# Designing a minibinder against 3-oxoacyl-[acyl-carrier-protein] reductase

The target is a 3-oxoacyl-[acyl-carrier-protein] reductase from the Terrabacteria group.

Target sequence: MRKQEYGKIVNISSTSSWGNMGQANYSAAKTGVIGLTRTLAKENGAKNITVNAIAPGQIDTDMTRNIPENIKMMGIMLTPAGRMGNPSEVASVVSFLASDDSSFVNGECISVSGGFLMP

Starting binder sequence: PIEEILKQAEPELPEMDPDDAELLKAILKALAKRPNVKGHILIIIFEDSIVIIKLGKDWTIRVRKRN

Predicted starting complex, target first:
């Protein structure tokens, strides 16, 4: 990253249990990612490196398509947008954080969740 | 070209959680469409893996396990 190239670090909170994600698990994963993100942002702030995070909500993946419909509906009911998100919707935010369009965004966590766990 | 990028990434995907791999493919597609990402080194940190992408003239994609 030091050879006149710009560096971008994007931390993504756990996706390993999207189908089983509860509010407590979501909050815990988000909190851990925020701590790491802030530490890395401070360590790299003078080096043309930004460090940010994404906290995805309930995302429609091959894994979540196989869970029972009533469990999926529970997650949707907890999501003000009234639906699951698509991987492409998370990816768009990651691509923004990877680009020069976000050059002054540093040490932030963006929930891409349809409002699933609003503080 | 996105097809060549995805072909480069495919050998790395089995080391990843399947949900993370699906998301990574979506991220690569989004990056391929975005005009102002060239010249960056992008590090994506998942729970169990780290993805290092060099976004030069030719992309390089490497995956390492975190734990």
């Amino acid at each position: 990253m030091r050879k006149q190239e710009y560096g971008k670090i994007v931390n993504i909170s756990s996706t390993s249990s999207w189908g089983n994600m509860g509010q407590a698990n979501y909050s815990a994963a988000k909190t851990g990612v925020i701590g790491l993100t802030r530490t890395l942002a401070k360590e790299n702030g003078a080096k043309n490196i930004t460090v940010n995070a994404i906290a995805p909500g309930q995302i429609d993946t091959d894994m979540t398509r196989n869970i029972p419909e009533n469990i999926k509906m529970m997650g949707i009911m907890l999501t003000p947008a009234g639906r699951m998100g698509n991987p492409s919707e998370v990816a768009s935010v990651v691509s923004f954080l990877a680009s020069d369009d976000s050059s002054f965004v540093n040490g932030e966590c963006i929930s891409v969740s349809g409002g699933f766990l609003m503080p | 070209p996105i097809e060549e990028i995805l072909k480069q990434a495919e050998p790395e995907l089995p080391e990843m959680d399947p949900d993370d791999a699906e998301l990574l493919k979506a991220i690569l597609k989004a990056l391929a469409k975005r005009p102002n990402v060239k010249g960056h080194i992008l590090i994506i940190i998942f729970e169990d893996s780290i993805v290092i992408i060099k976004l030069g003239k030719d992309w390089t994609i490497r995956v390492r396990k975190r734990n």

All structures and binding outcomes here are computed predictions, and none has been checked by experiment.

1. The first design changes the binder's Ala30 to Ser, Arg34 to Asn and Ile41 to Val. Predicted binding is unchanged. Ser30 rests against the target's Ala91, as alanine does. Asn34, in a loop, still hydrogen-bonds to the target's Ser95 but gives up arginine's salt bridge to Asp101, while Val41 keeps a backbone hydrogen bond to the target's Lys8. The starting sequence remains the working design.

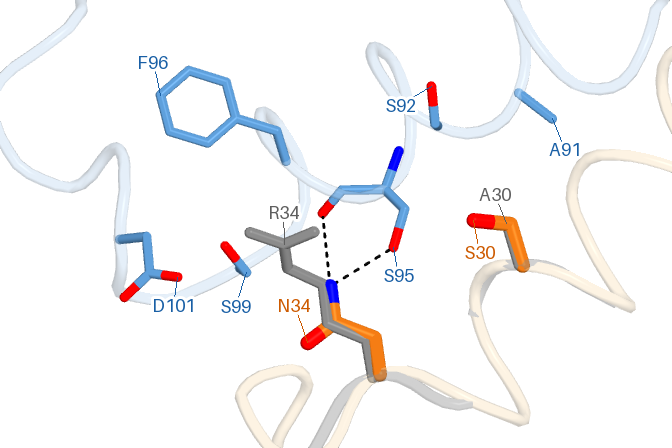
Arg34 to Asn and Ala30 to Ser near the target's Ala91, Ser95 and Asp101, with old side chains in gray, new ones in orange and target residues in blue. Dashes in these pictures mark polar contacts in a single prediction; the text goes by what most predictions agree on, which may be fewer bonds.

2. Asp20 to Glu, Ile41 to Asp and Arg66 to His together score level with the working design. The longer Glu20 loses a hydrogen bond to the target's Thr15, and position 66 has little contact before or after. Asp41, in the binder's first strand, leaves the target's Met1 and Glu5 but stays backbone-paired with Lys8, suggesting that this side chain matters little.

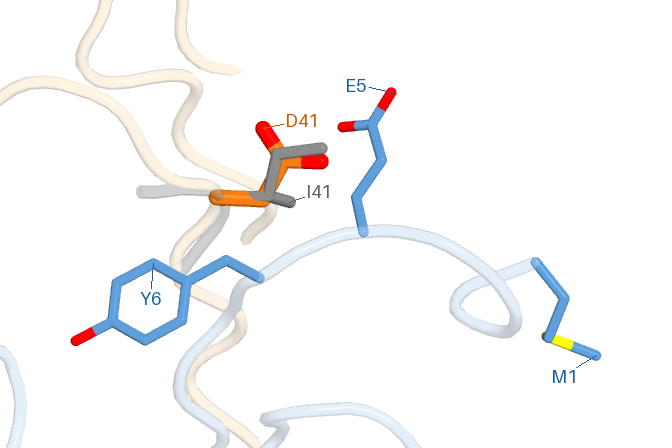
Ile41 to Asp, shown with the target's Met1, Glu5 and Tyr6.

3. Changing Ile27 to Gly and Arg34 to Tyr brings a large predicted loss. Ile27, on the binder's second helix, lies against the target's Ala91 and Val94, whereas glycine only grazes Ala91. Tyr34 still reaches the target's Ser95, Phe96, Ser99 and Asp101. Glycine is the likelier cause, since it removes hydrophobic contact and tends to destabilize helices, but the replacements are not tested separately.

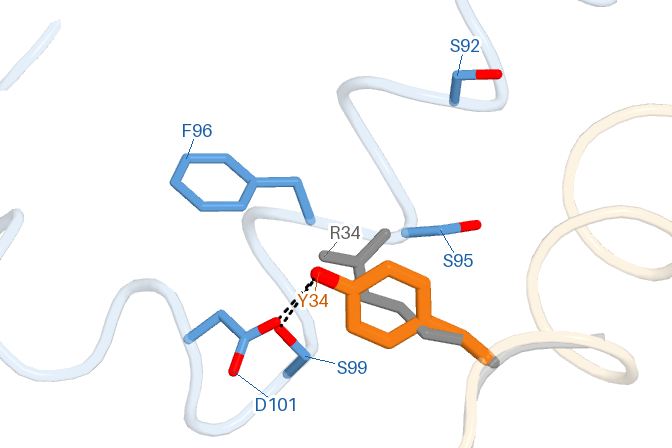
Arg34 to Tyr beside the target's Ser95, Phe96, Ser99 and Asp101.

4. With Arg34 to Gln and Lys54 to Glu, predicted binding holds steady. Gln34 keeps only a contact with the target's Ser99, and position 54 loses a marginal one with the target's Glu5. Once again, the salt bridge to the target's Asp101 appears dispensable.

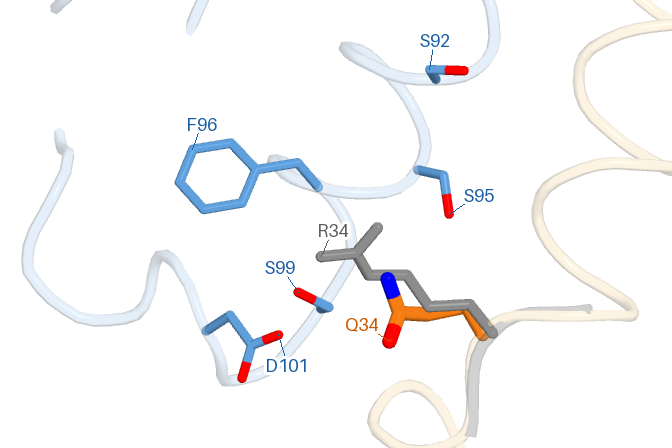
Arg34 to Gln, with the target's Ser95, Ser99 and Asp101.

5. Leu23 to Met and Ile45 to Met leave predicted binding unchanged. Met23, on the second helix, loses the target's Ile12 but holds Pro87 and Val90. Met45 preserves isoleucine's contacts with the target's Ile9 and Asn11 and its backbone bonds to Val10 and Ile12. Flexible, nonpolar methionine seems an adequate stand-in at both sites.

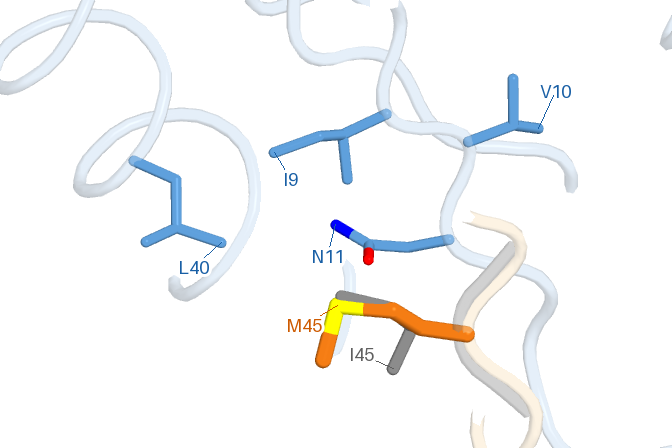
Ile45 to Met next to the target's Ile9, Val10 and Asn11.

6. This design changes Leu23 to Ile and Ile41 to Thr, and it scores about the same as the working design. Ile23 trades leucine's hydrophobic contacts for a faint touch on the target's Thr15 and Val90, and the contacts do not explain why that is tolerated. Thr41, like valine and aspartate, retains the backbone bond to the target's Lys8.

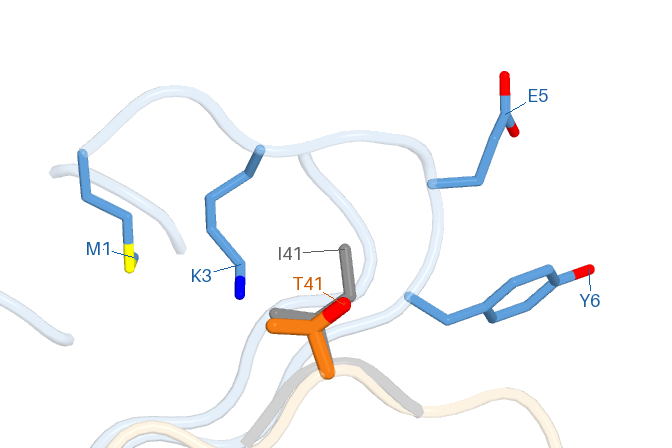
Ile41 to Thr, drawn with the target's Met1, Glu5 and Tyr6.

7. Arg34 to Trp and Ile43 to His produce neither a predicted gain nor a loss. Trp34 covers the same target patch as arginine and hydrogen-bonds to Ser99 and Asp101. His43, in the first strand, adds a contact with the target's Met1 while keeping Ile9 and the backbone bonds to Lys8 and Val10. Both positions apparently have room for a ring.

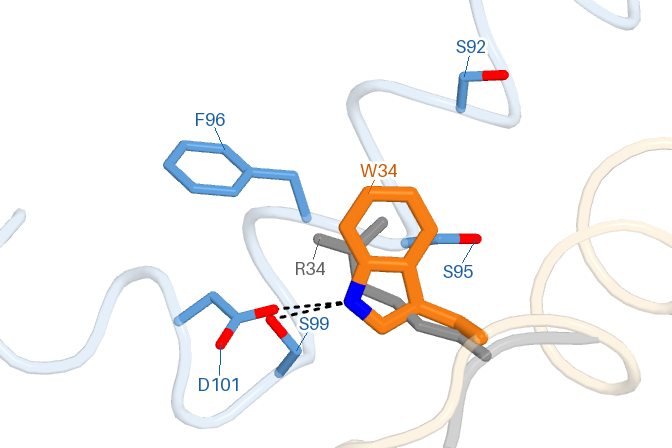
Arg34 to Trp alongside the target's Ser95, Phe96, Ser99 and Asp101.

8. After Ala26 to Glu, Leu31 to Val and Ile43 to Val, predicted binding is unchanged. Glu26 extends from the target's Pro87 to Ser88 as well. The smaller valines keep their predecessors' partners on the target, Ser95 for position 31 and the Lys8 to Val10 stretch for position 43. None of the replacements so far is carried forward.

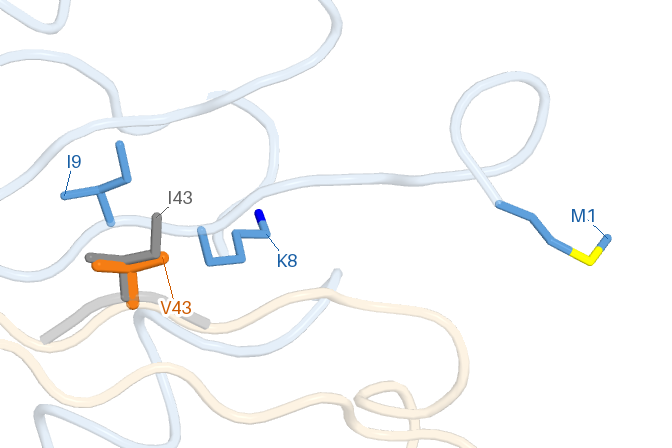
Ile43 to Val, with the target's Met1, Lys8 and Ile9.

9. Pro18 to Ile and Glu22 to Arg, both on the second helix, also score level. Ile18 loses proline's contact with the target's Met63. Glu22 sits near the target's like-charged Asp62, and arginine forms a salt bridge there, but it also approaches the target's Arg65 and leaves Pro87. These effects may cancel.

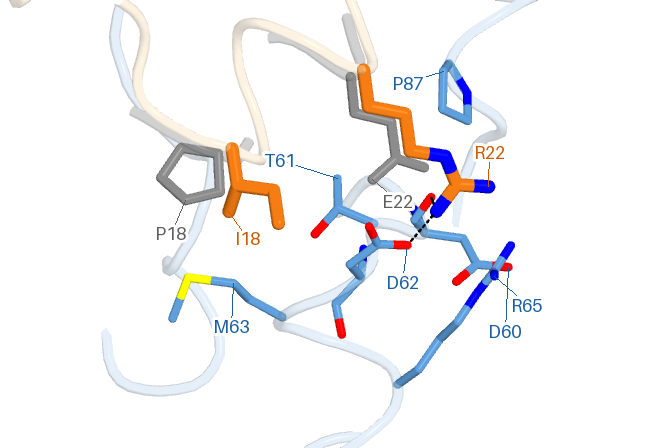
Glu22 to Arg and Pro18 to Ile near the target's Thr61, Asp62, Met63 and Arg65.

10. Combining Leu23 to Ile, Ile27 to Pro and Ile44 to Val scores far below the working design. The binder can no longer be placed reliably on the target, so no new contacts can be read. The original residues all meet a hydrophobic target surface that includes Ile12, Val90 and Val94. Ile23 is tolerated in design 6, so suspicion falls on the helix-breaking Pro27, although Val44 may contribute.

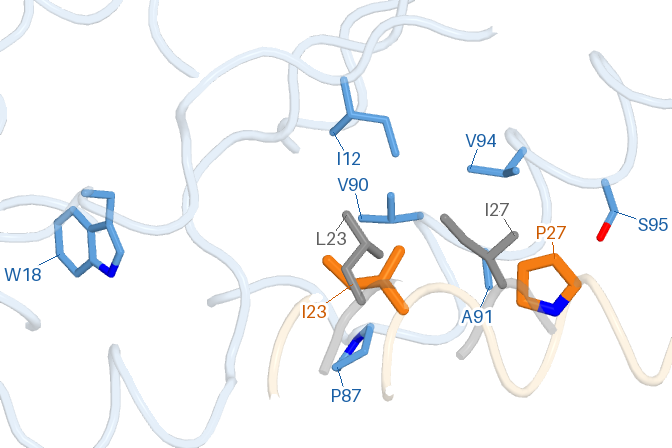
Leu23 to Ile and Ile27 to Pro, with the target's Ile12, Val90, Ala91 and Val94.

11. His40 to Lys and Ile43 to Thr, both in the first strand, improve predicted binding. His40 hydrogen-bonds to the target's Asp100 and the backbone of Ala98. Lysine lets go of Ala98 and Ser99, stays against Tyr6 and Lys8, and forms a salt bridge with Asp100. Thr43 makes the same contacts as isoleucine. The new charge pair is a plausible source of the gain, though neither replacement is isolated. This becomes the working design.

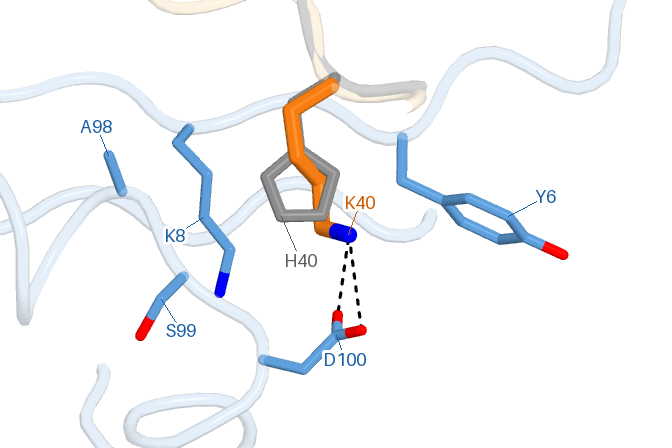
His40 to Lys beside the target's Tyr6, Lys8 and Asp100.

12. Asp19 to Arg and Ile45 to Thr score on a par with the new working design. Arg19, on the second helix, exchanges a hydrogen bond to the target's Thr61 for bonds to the backbone of Thr15 and Ser16. Thr45 loses the target's Ile9 but hydrogen-bonds to Asn11 and preserves the strand pairing. These look like even trades, and neither is kept.

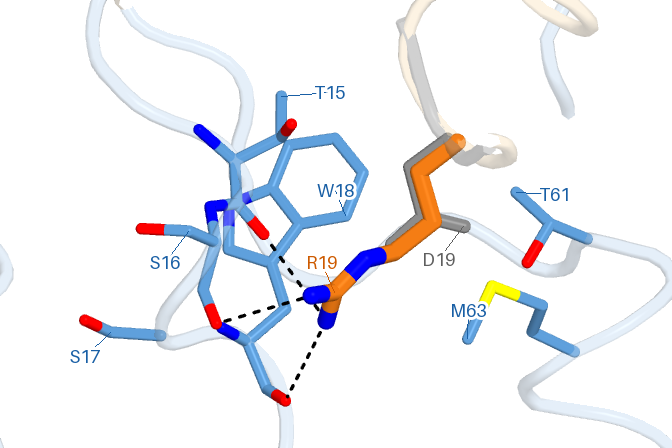
Asp19 to Arg among the target's Thr15, Ser16, Thr61 and Met63.

13. With Asp20 to Glu and Asn36 to Met, predicted binding is unchanged. Glu20 again loses the hydrogen bond to the target's Thr15. In the binder's loop, Met36 gives up asparagine's bonds to the target's Asp100 and Asp101 and only brushes Ser99. These polar contacts seem to add little, or new contacts elsewhere, such as binder Leu23 with the target's Trp18, make up for them.

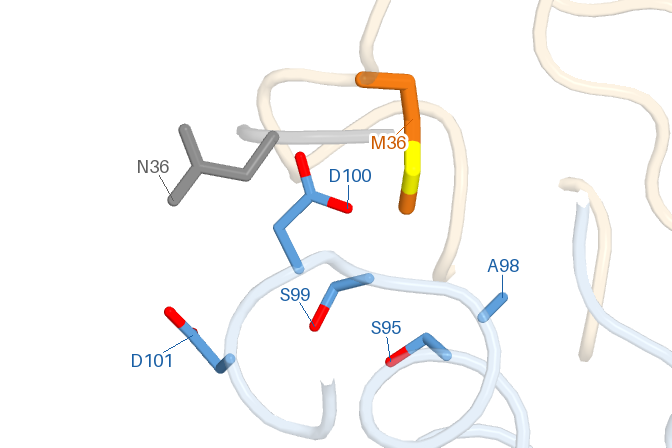
Asn36 to Met near the target's Ser99, Asp100 and Asp101.

14. Glu22 to Gln, Thr43 to Val and Phe46 to Met reduce predicted binding. Gln22 keeps glutamate's contacts while removing a like charge beside the target's Asp62. Val43 stays backbone-paired but loses the target's Ile9, and Met46, just past the first strand, hardly reaches the target's Ile12, where phenylalanine rests. Thinner hydrophobic contact could explain the loss, though no single replacement can be blamed.

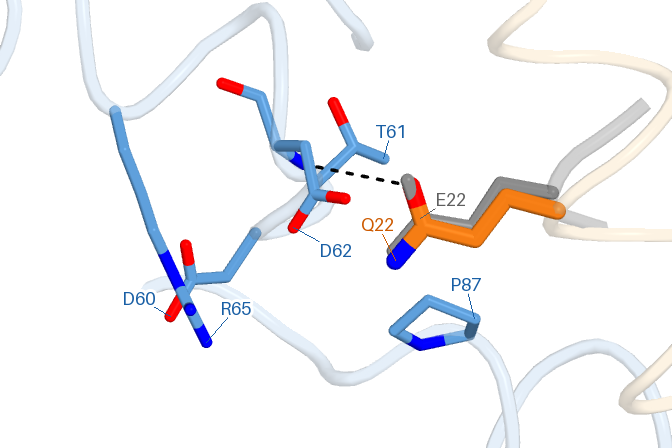
Glu22 to Gln, shown with the target's Thr61, Asp62 and Arg65.

15. Arg34 to Glu, Lys40 to Pro and Thr43 to Val give a large predicted loss. Glu34 puts a negative charge beside the target's Asp101, a likely repulsion that the neutral replacements avoid. Pro40 loses the target's Lys8 and the salt bridge to Asp100, and proline fits poorly in a strand. Val43 again loses the target's Ile9. Any of these could contribute.

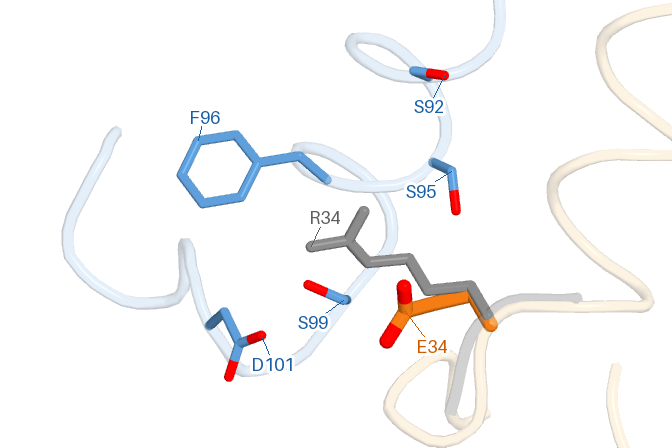
Arg34 to Glu next to the target's Ser95, Ser99 and Asp101.

16. The design with Glu22 to Lys, Ile27 to Leu and Arg34 to Val scores far below the working design. Lys22 forms a salt bridge with the target's Asp62, and Leu27 still meets Ala91 and Val94. Val34 retains only a faint contact with the target's Ser95. That is the clearest change, but Gln34 also sheds most contacts without penalty, so the contacts do not fully explain the drop.

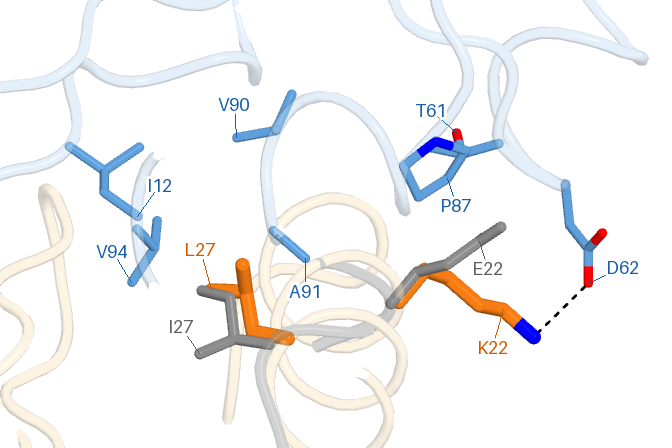
Glu22 to Lys and Ile27 to Leu, with the target's Thr61, Asp62, Ala91 and Val94.

17. Lys7 to Arg, Asn36 to Gly and Ile45 to Arg yield a predicted gain. Position 7, on the first helix, has no lasting target contact either way. Gly36 keeps only the backbone bond to the target's Asp100, while neighboring binder Val37 newly reaches Ala98. Arg45 preserves the strand pairing and lies along the target's Ile9 and Asn11, presumably using its long aliphatic stem. Glycine may let the loop settle more comfortably, but the contacts do not identify the cause. All three replacements are carried forward.

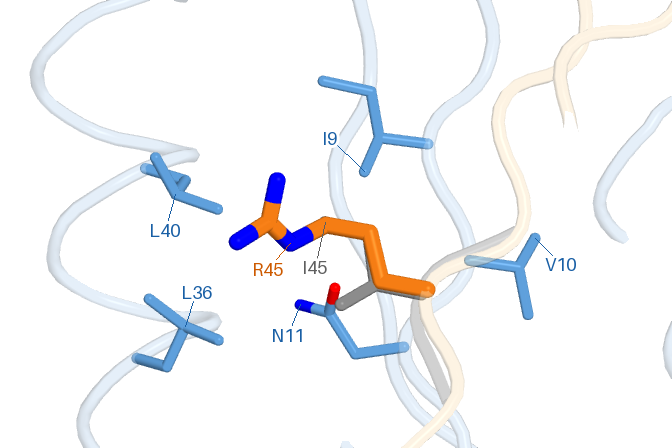
Ile45 to Arg beside the target's Ile9, Val10 and Asn11.

Design 17 is the best overall. It carries Lys7 to Arg, Asn36 to Gly, His40 to Lys, Ile43 to Thr and Ile45 to Arg, scores far above the start, and has a confidently predicted interface.

Final binder sequence: PIEEILRQAEPELPEMDPDDAELLKAILKALAKRPGVKGKILTIRFEDSIVIIKLGKDWTIRVRKRN

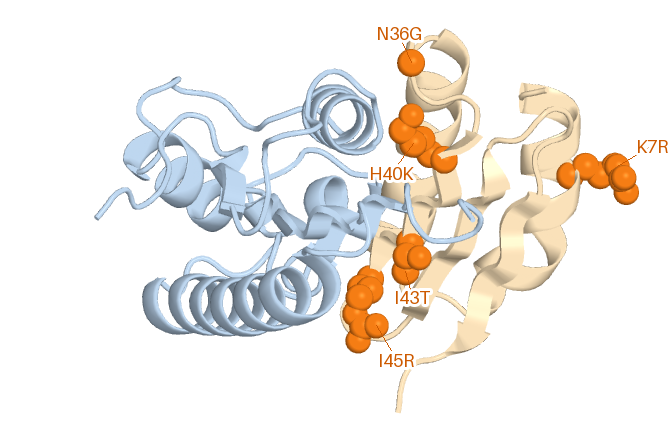
The whole final complex, with the target in pale blue, the binder in pale orange and side chains that differ from the start as orange spheres.

The predictions favor a binder that pairs a strand with the target's Lys8, Val10 and Ile12. Binder positions 41, 43 and 45 supply those backbone bonds and accept varied side chains, with Thr43 and Arg45 each arriving as part of a gain. Beside the strand, a helix covers the target's Pro87, Val90, Ala91 and Val94. The favored choices are Ile at binder position 27, since every design altering it suffers a large predicted loss, and hydrophobic residues at 23, 44 and 46 facing the target's Ile12.

At the target's acidic Asp100 and Asp101, the predictions favor Lys at binder position 40, with Gly at 36 in the adjoining loop. Position 34 can be Arg, Asn, Gln or Trp, while a positive charge at 22 shows no clear benefit. The choices to avoid, all seen only in combination with other replacements, are Gly or Pro at 27, Pro at 40, Glu at 34 and, less certainly, Leu at 27, Val at 34 and Met at 46.